Mutating a minibinder against a 14-3-3 domain-containing protein

The target is a eukaryotic 14-3-3 domain-containing protein.

Target sequence: PPQSSDLNSIAHLWDELEQMVESMKNVAGMDVELTVEERNLLSVAYKNVIGARRASWRIISSLEQKEENKGGEDKLKMIREYRQTVETELKSICNDILDVLDKHLIPAANTGESKVFYYKM

Starting binder sequence: MSKKSKISLKELARATKEQFIKIASEYGVDSSALKKVLEEIKKNFEETLSSSGLSEKIKKMIKKEIDTIDNKLKQLSQ

This is the structural model for those sequences.
Amino acid sequence: PPQSSDLNSIAHLWDELEQMVESMKNVAGMDVELTVEERNLLSVAYKNVIGARRASWRIISSLEQKEENKGGEDKLKMIREYRQTVETELKSICNDILDVLDKHLIPAANTGESKVFYYKM
Amino acid sequence: MSKKSKISLKELARATKEQFIKIASEYGVDSSALKKVLEEIKKNFEETLSSSGLSEKIKKMIKKEIDTIDNKLKQLSQ
Repeated sequence: PPQSSDLNSIAHLWDELEQMVESMKNVAGMDVELTVEERNLLSVAYKNVIGARRASWRIISSLEQKEENKGGEDKLKMIREYRQTVETELKSICNDILDVLDKHLIPAANTGESKVFYYKM
Repeated sequence: MSKKSKISLKELARATKEQFIKIASEYGVDSSALKKVLEEIKKNFEETLSSSGLSEKIKKMIKKEIDTIDNKLKQLSQ
């Protein structure tokens, strides 16, 4: 079983990922053409924030399965609220990256490499 | 059921982080599940590191994050 220090380490990683996304969104929002480096970093940041949320969603869903077997109703309510909040967040993140792509990355895409990058996102 | 909110993405991210930590600490998410989260994040960084076109500054940033993840993985295995 994990210790509370392990959970703090996970929380810090999540904060770092959010800071990376926020920083790169600010750069993208300056209406300045992004370099290949900046586009890659932005893609990595969004991909990892989404991935961490999907992984945590899977973890909490497995806890829901176990608690349904035990009949813990208060615990199940909390787990279900978390899942709904995560699903809402994931939709917002996906819309956010699509907006950044449409407004900033795609207009700056002058090469086939940039277009392949867009399809991978 | 009211699921729409005027909460910003930043506030949503904070709420999901806090809720996850609360649930994990109270209900004992095992180390294997936490390792899977870290391994998925590490894999994404490693895939990016393998691509071309990255500056040395960006590579160094990614390698630093991978090292941080590896340290956290070692903590979970202990």

All structures and binding effects here are computed by a model, not measured.

Trial 1. The binder gets serine in place of Ala13, which touches target Glu18, and glutamine in place of Thr16, which packs on target Tyr82 and hydrogen-bonds to Glu89. The model estimates that the pair weakens binding, so the starting design remains the running best. Neither new residue can be placed reliably, which leaves the cause unclear.

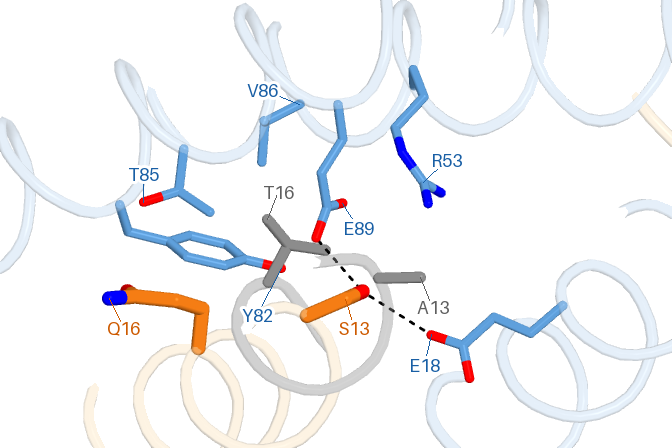
Glutamine in place of Thr16 and serine in place of Ala13 near target Glu18, Tyr82 and Glu89, with old side chains gray, new ones orange and target residues blue. Each close-up shows one of several predicted models, with close polar atoms joined by dashes; the discussion ignores those that don't recur across predictions.

Trial 2. Glutamate goes in place of Lys3, which has no lasting target contact, and histidine in place of Ser31, which grazes target Pro2. Per the model, affinity probably stays about the same, and neither is kept. His31 packs on Pro2 and hydrogen-bonds to target Asp6, but contacts at this presumably mobile chain end may be worth little.

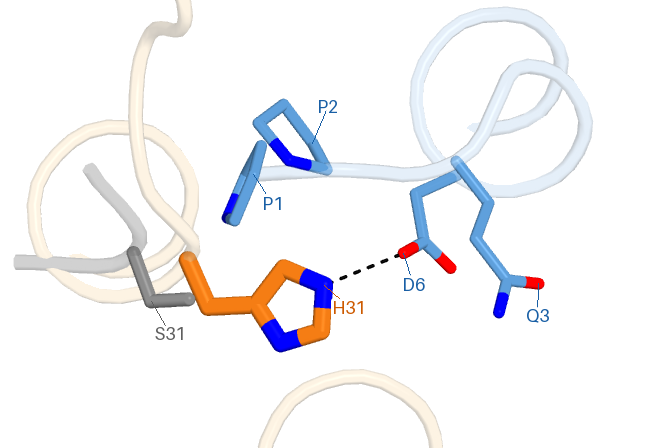
Histidine in place of Ser31, beside target Pro2 and Asp6.

Trial 3. This one puts lysine in place of Gln19, which lies against target Tyr82, and leucine in place of Ile21, which contacts target Leu7 and Ala11. The predicted binding outlook is neutral, so the running best stands. Both retain those contacts, suggesting similar side chains can do the same jobs. Lys19 also hydrogen-bonds to target Thr85, with no evident benefit.

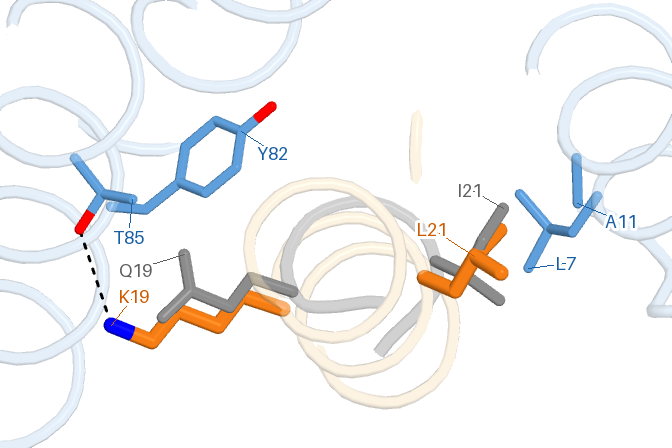
Lysine in place of Gln19 and leucine in place of Ile21, with target Leu7, Ala11, Tyr82 and Thr85.

Trial 4. Next is phenylalanine in place of Lys17, which packs on target Ala11 and Trp14 and forms a salt bridge with Asp15, plus methionine in place of Ile41, which touches target Leu13 and Ala52. Given these, the model expects roughly unaltered binding, and they are dropped. Their placement is uncertain, so this is weak evidence that the salt bridge is dispensable.

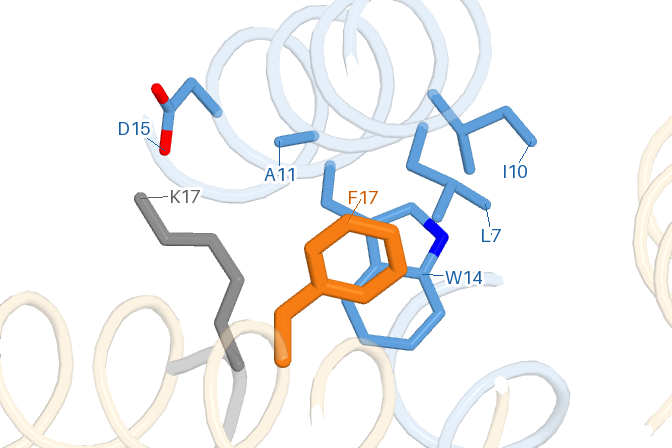
Phenylalanine in place of Lys17, near target Ala11, Trp14 and Asp15.

Trial 5. The mutations are lysine in place of Ala13, next to target Glu18, and asparagine in place of Ala33, against target Ile59. The model estimates little change in binding, and neither is adopted. Asn33 still touches Ile59, while Lys13 reaches target Glu89 and forms a salt bridge with Glu18. Exposed charge pairs often gain little because they compete with water, which may apply here.

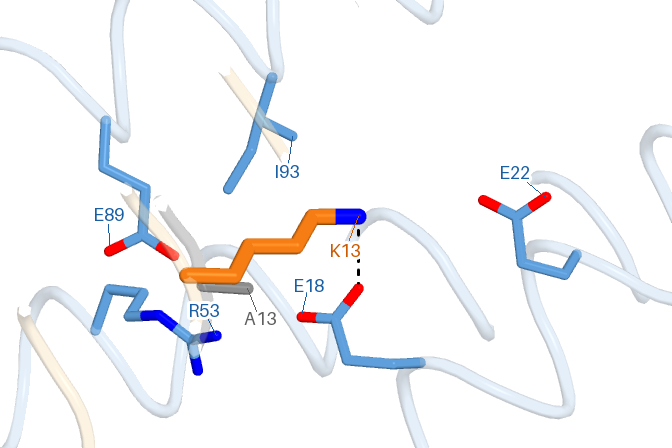
Lysine in place of Ala13, with target Glu18 and Glu89.

Trial 6. The binder takes isoleucine in place of both Lys36, which has no stable target contact, and Val37, which rests on target Ala55 and Ile59. According to the model, affinity probably rises, and this becomes the running best. Ile36 brushes Ala55, Ile37 keeps valine's partners, and binder Asn44 gains a hydrogen bond to the backbone of target Lys47. Extra hydrophobic bulk may fill this patch better, though the two mutations cannot be separated.

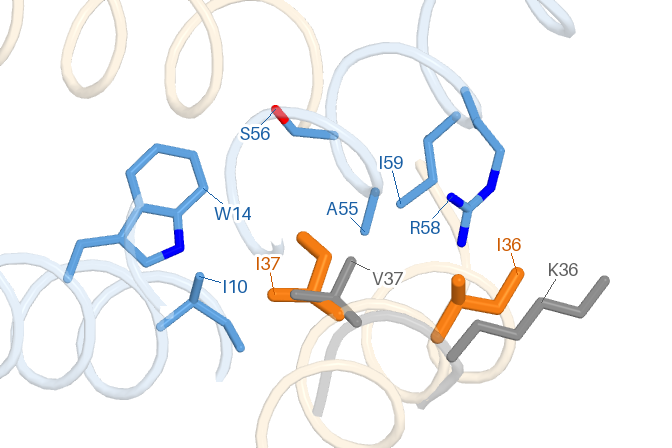
Isoleucine in place of Val37 and Lys36, beside target Ala55 and Ile59.

Trial 7. Tryptophan goes in place of Ile21, on target Leu7 and Ala11, and methionine in place of Ile58, on target Glu37 and Asn40. The predicted outlook is likely negative, so both are discarded. Trp21 touches the same partners, while Met58 trades Asn40 for target Leu41. The large indole may fit poorly where leucine was tolerated, but the contacts do not settle it.

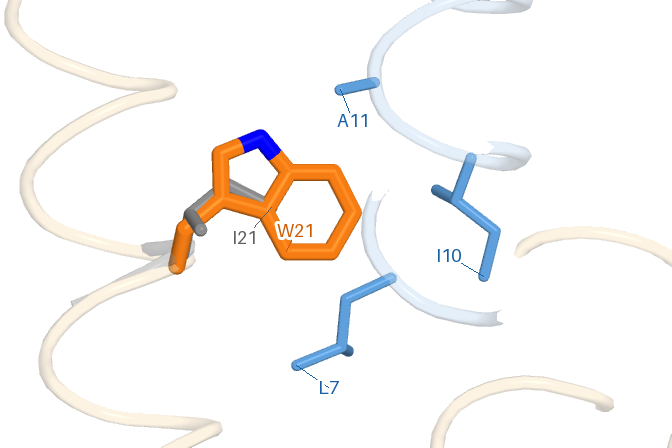
Tryptophan in place of Ile21, with target Leu7, Ile10 and Ala11.

Trial 8. This trial has valine in place of Leu34, which contacts target Pro2, Leu7 and Ile10, and leucine in place of Lys72, which hydrogen-bonds to target Ser9. With these, the model expects diminished binding, and the running best holds. The shorter Val34 reaches only Ile10, and Leu72 touches Ser9 but has no polar group to bond with it. Either loss could matter.

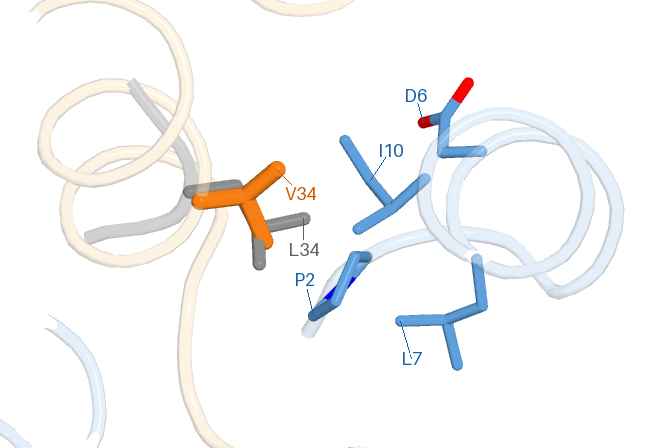
Valine in place of Leu34, near target Pro2, Leu7 and Ile10.

Trial 9. Here we have serine in place of Asp30, which skims target Pro1 and Pro2, and aspartate in place of Asn44, which hydrogen-bonds to target Asn48 and the Lys47 backbone. The model estimates weaker binding, so neither stays. Ser30 only grazes Pro2. Asp44 still packs on Lys47 but loses both hydrogen bonds, plausibly because a carboxylate cannot donate them as an amide can. A new salt bridge from binder Glu47 to target Lys47 apparently does not compensate.

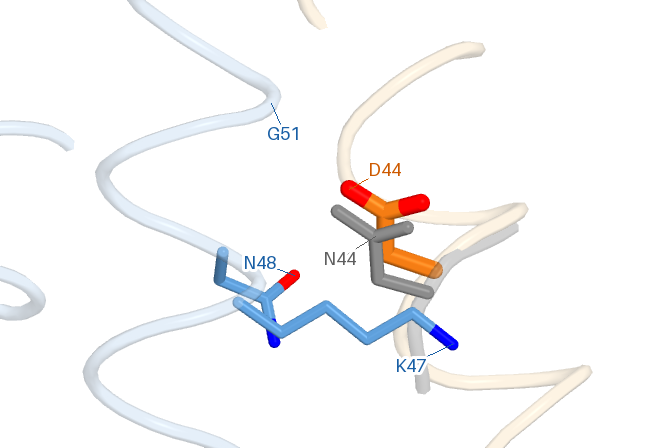
Aspartate in place of Asn44, with target Lys47 and Asn48.

Trial 10. Serine goes in place of Thr16, now packed on target Thr85 and Val86 and hydrogen-bonded to Glu89, and asparagine in place of Ile58, on target Glu37 and Asn40. Per the model, affinity is probably little altered, and the pair is left behind. Ser16 loses the packing but keeps the hydrogen bond, so the hydroxyl may be what counts. Asn58 hydrogen-bonds to Glu37.

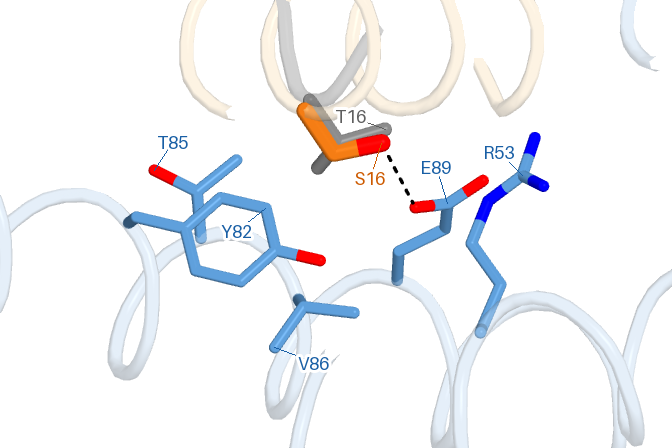
Serine in place of Thr16, with target Thr85, Val86 and Glu89.

Trial 11. The binder gets methionine in place of both Ile36, which lightly touches target Ala55, and Leu54, which lies on target Asn40. The computed outlook is likely neutral, leaving the running best unchanged. Each methionine reproduces the old contact, as one might expect from similarly sized hydrophobes. Binder Asn44 loses its bond to the target backbone, so that bond alone seems not to be decisive.

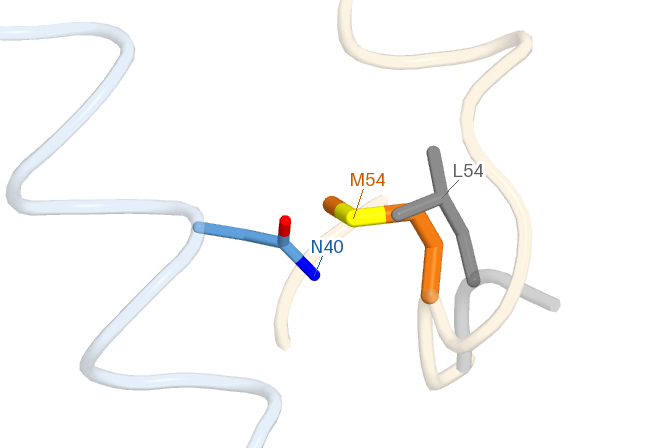
Methionine in place of Leu54, beside target Asn40.

Trial 12. Now comes serine in place of Met1, which makes no persistent target contact, and phenylalanine in place of Tyr27, which packs on target Lys75. Given these, the model expects improved binding, and both enter the running best. Ser1 stays off the interface, while Phe27 contacts target Leu63, Glu67, Lys75 and Ile79. That makes Phe27 the likelier contributor: without a hydroxyl, the ring can probably settle further into a largely hydrophobic site.

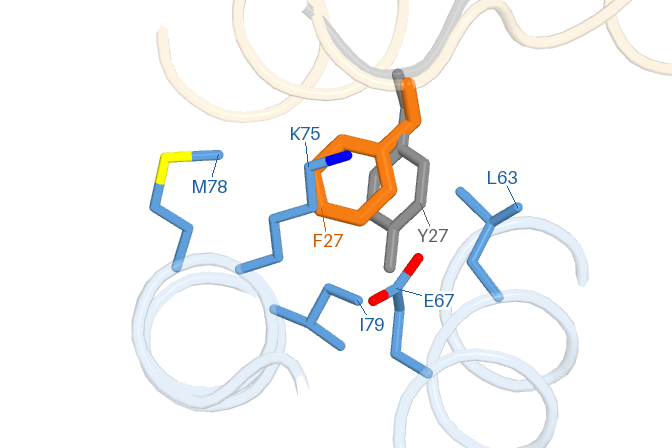
Phenylalanine in place of Tyr27, among target Leu63, Glu67, Lys75 and Ile79.

Trial 13. Tyrosine goes in place of Ile36, at the edge of target Ala55, and histidine in place of Leu76, against target Asp6. The model estimates reduced binding, so both are set aside. Tyr36 packs on Ala55 and hydrogen-bonds to target Arg58, and His76 hydrogen-bonds to Asp6. Meanwhile binder Lys17 and Ile21 lose packing on target Asp15 and Ala11, respectively. The new bonds may come at the cost of fit elsewhere.

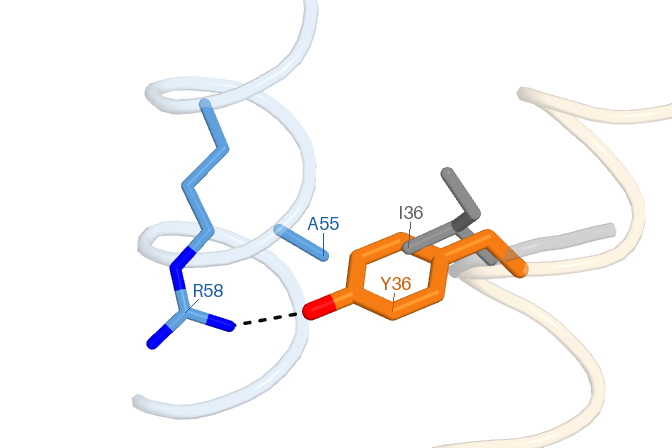
Tyrosine in place of Ile36, with target Ala55 and Arg58.

Trial 14. This pair is glycine in place of Ala13, on target Glu18, and glutamate in place of Lys22, on target Met78. By the model's account, affinity probably holds about level, and neither is retained. Gly13 only skims target Glu18, Arg53 and Glu89. Glu22 still packs on Met78 despite the reversed charge, suggesting that this contact uses the side chain's hydrocarbon stem.

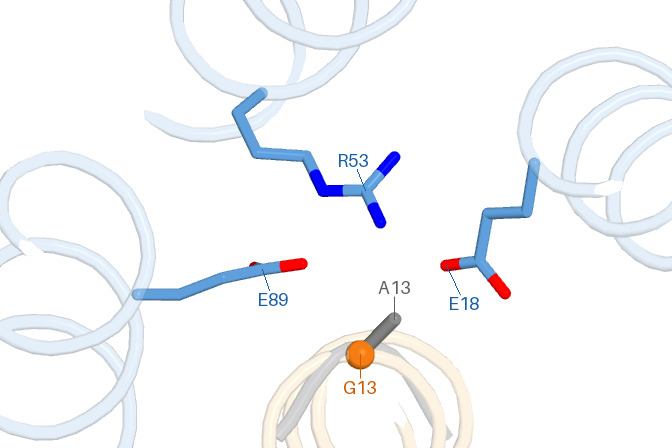
Glycine in place of Ala13, near target Glu18, Arg53 and Glu89.

Trial 15. The binder has tyrosine in place of Phe27, which contacts target Leu63, Glu67, Lys75 and Ile79, and leucine in place of Ile41, on target Leu13 and Leu17. The predicted outlook is likely negative, and the running best stays. Leu41 keeps its partners and adds target Asn48, whereas Tyr27 touches only Lys75 and Met78. This mirrors trial 12 and again suggests the hydroxyl is unwelcome, though Leu41 could contribute.

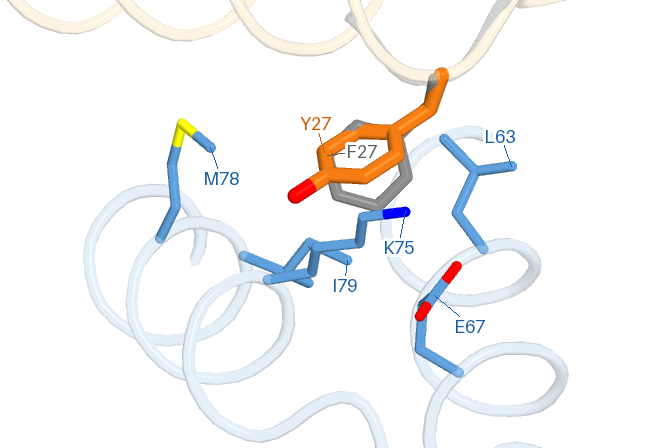
Tyrosine in place of Phe27, with target Leu63, Lys75, Met78 and Ile79.

Trial 16. Proline goes in place of Ala15, which grazes target Thr85, and phenylalanine in place of Leu38, which packs on target Ile10. With this pair, the model expects poorer binding, so it is dropped. Phe38 spreads over target Ser9, Ile10 and Leu13. Pro15 makes no lasting contact, and nearby binder Leu9 and Leu12 lose packing on target Asp96, Thr88 and Glu89. Proline lacks the backbone NH a helix needs, so distortion of the first helix is a plausible cause.

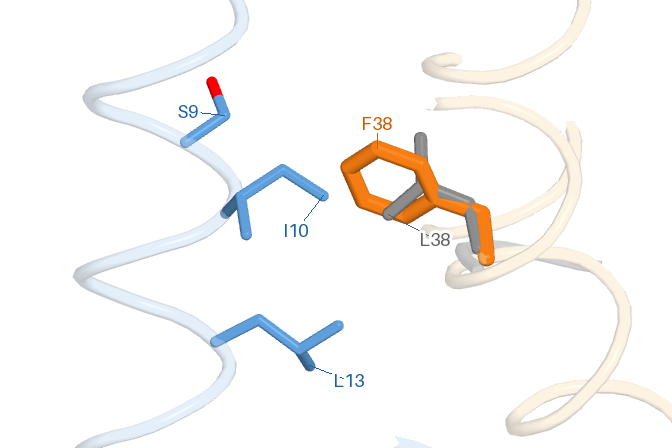
Phenylalanine in place of Leu38, against target Ser9, Ile10 and Leu13.

Trial 17. The mutations are arginine in place of Lys22, on target Met78, and tyrosine in place of Leu38, on target Ile10. The model estimates stronger binding, and both join the running best. Arg22 keeps Met78, Tyr38 covers Ile10 and Leu13, and binder Ile36, Ile37 and Ile41 gain packing while Leu34 loses some. A larger ring probably suits this hydrophobic patch, which would also point to proline as the trouble in trial 16. Neither mutation is tested alone, though.

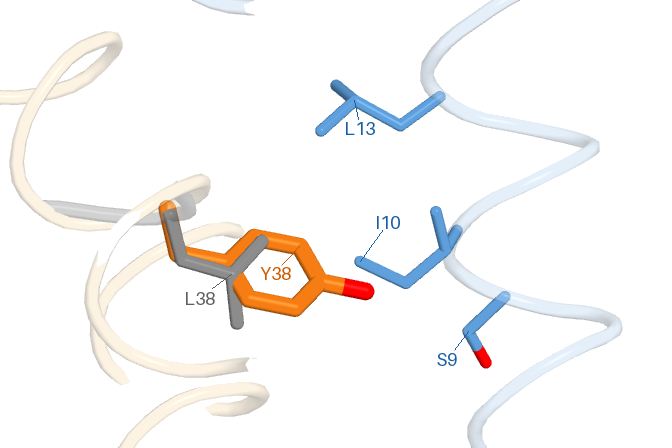
Tyrosine in place of Leu38, with target Ile10 and Leu13.

Trial 18. Phenylalanine goes in place of Gln19, which packs on target Tyr82 and now hydrogen-bonds to Thr85, and glutamate in place of Ser25, which brushes target Leu7. Per the model, affinity probably falls, and neither is kept. Glu25 packs on Leu7. Phe19 contacts target Met78, Glu81 and Tyr82 but gives up the Thr85 bond, and binder Thr16 slips off Thr85 and Val86. Position 19 may prefer a flexible polar residue, since lysine was tolerated.

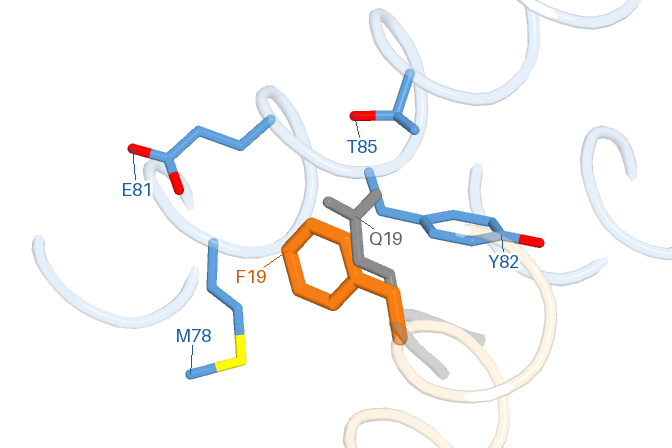
Phenylalanine in place of Gln19, near target Met78, Glu81, Tyr82 and Thr85.

The best design overall comes from trial 17 and carries Ser1, Arg22, Phe27, Ile36, Ile37 and Tyr38. It is predicted to bind far better than the start, with a confidently modelled interface.

Final binder sequence: SSKKSKISLKELARATKEQFIRIASEFGVDSSALKIIYEEIKKNFEETLSSSGLSEKIKKMIKKEIDTIDNKLKQLSQ

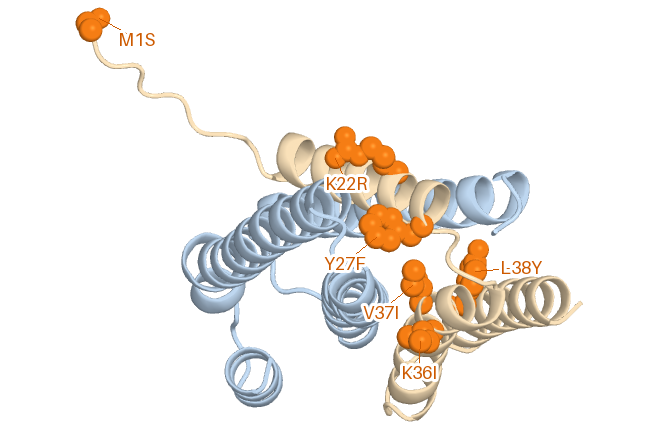
The whole final complex, with the target pale blue, the binder pale orange and side chains that differ from the start as orange spheres.

For this target, the predictions favor well-fitted hydrophobic packing from the binder's first two helices. That means phenylalanine at binder position 27 against target Leu63 and Ile79, isoleucines at 36 and 37 around target Ala55 and Ile59, and tyrosine at 38 over target Ile10 and Leu13. Medium aliphatic residues appear to suit 21, 34 and 41. Binder Leu9, Leu12, Phe20, Ile23 and Phe45 also carry the modelled interface but were never varied, with Phe20 lying against target Ile59, Ile60 and Tyr82.

Among polar contacts, the predictions favor a small hydroxyl at binder position 16 for target Glu89, a flexible hydrogen-bonding residue at 19 for target Thr85, and an amide at 44 for target Lys47 and Asn48. Positions 13 and 22 look fairly permissive, and added peripheral hydrogen bonds or salt bridges bring no clear predicted gain.

They argue against proline within the first helix, tyrosine at 27, aspartate at 44, a shorter side chain at 34, and bulky aromatics at 19, 21 and 36. Every trial changes two residues at once, so each of these preferences is an inference.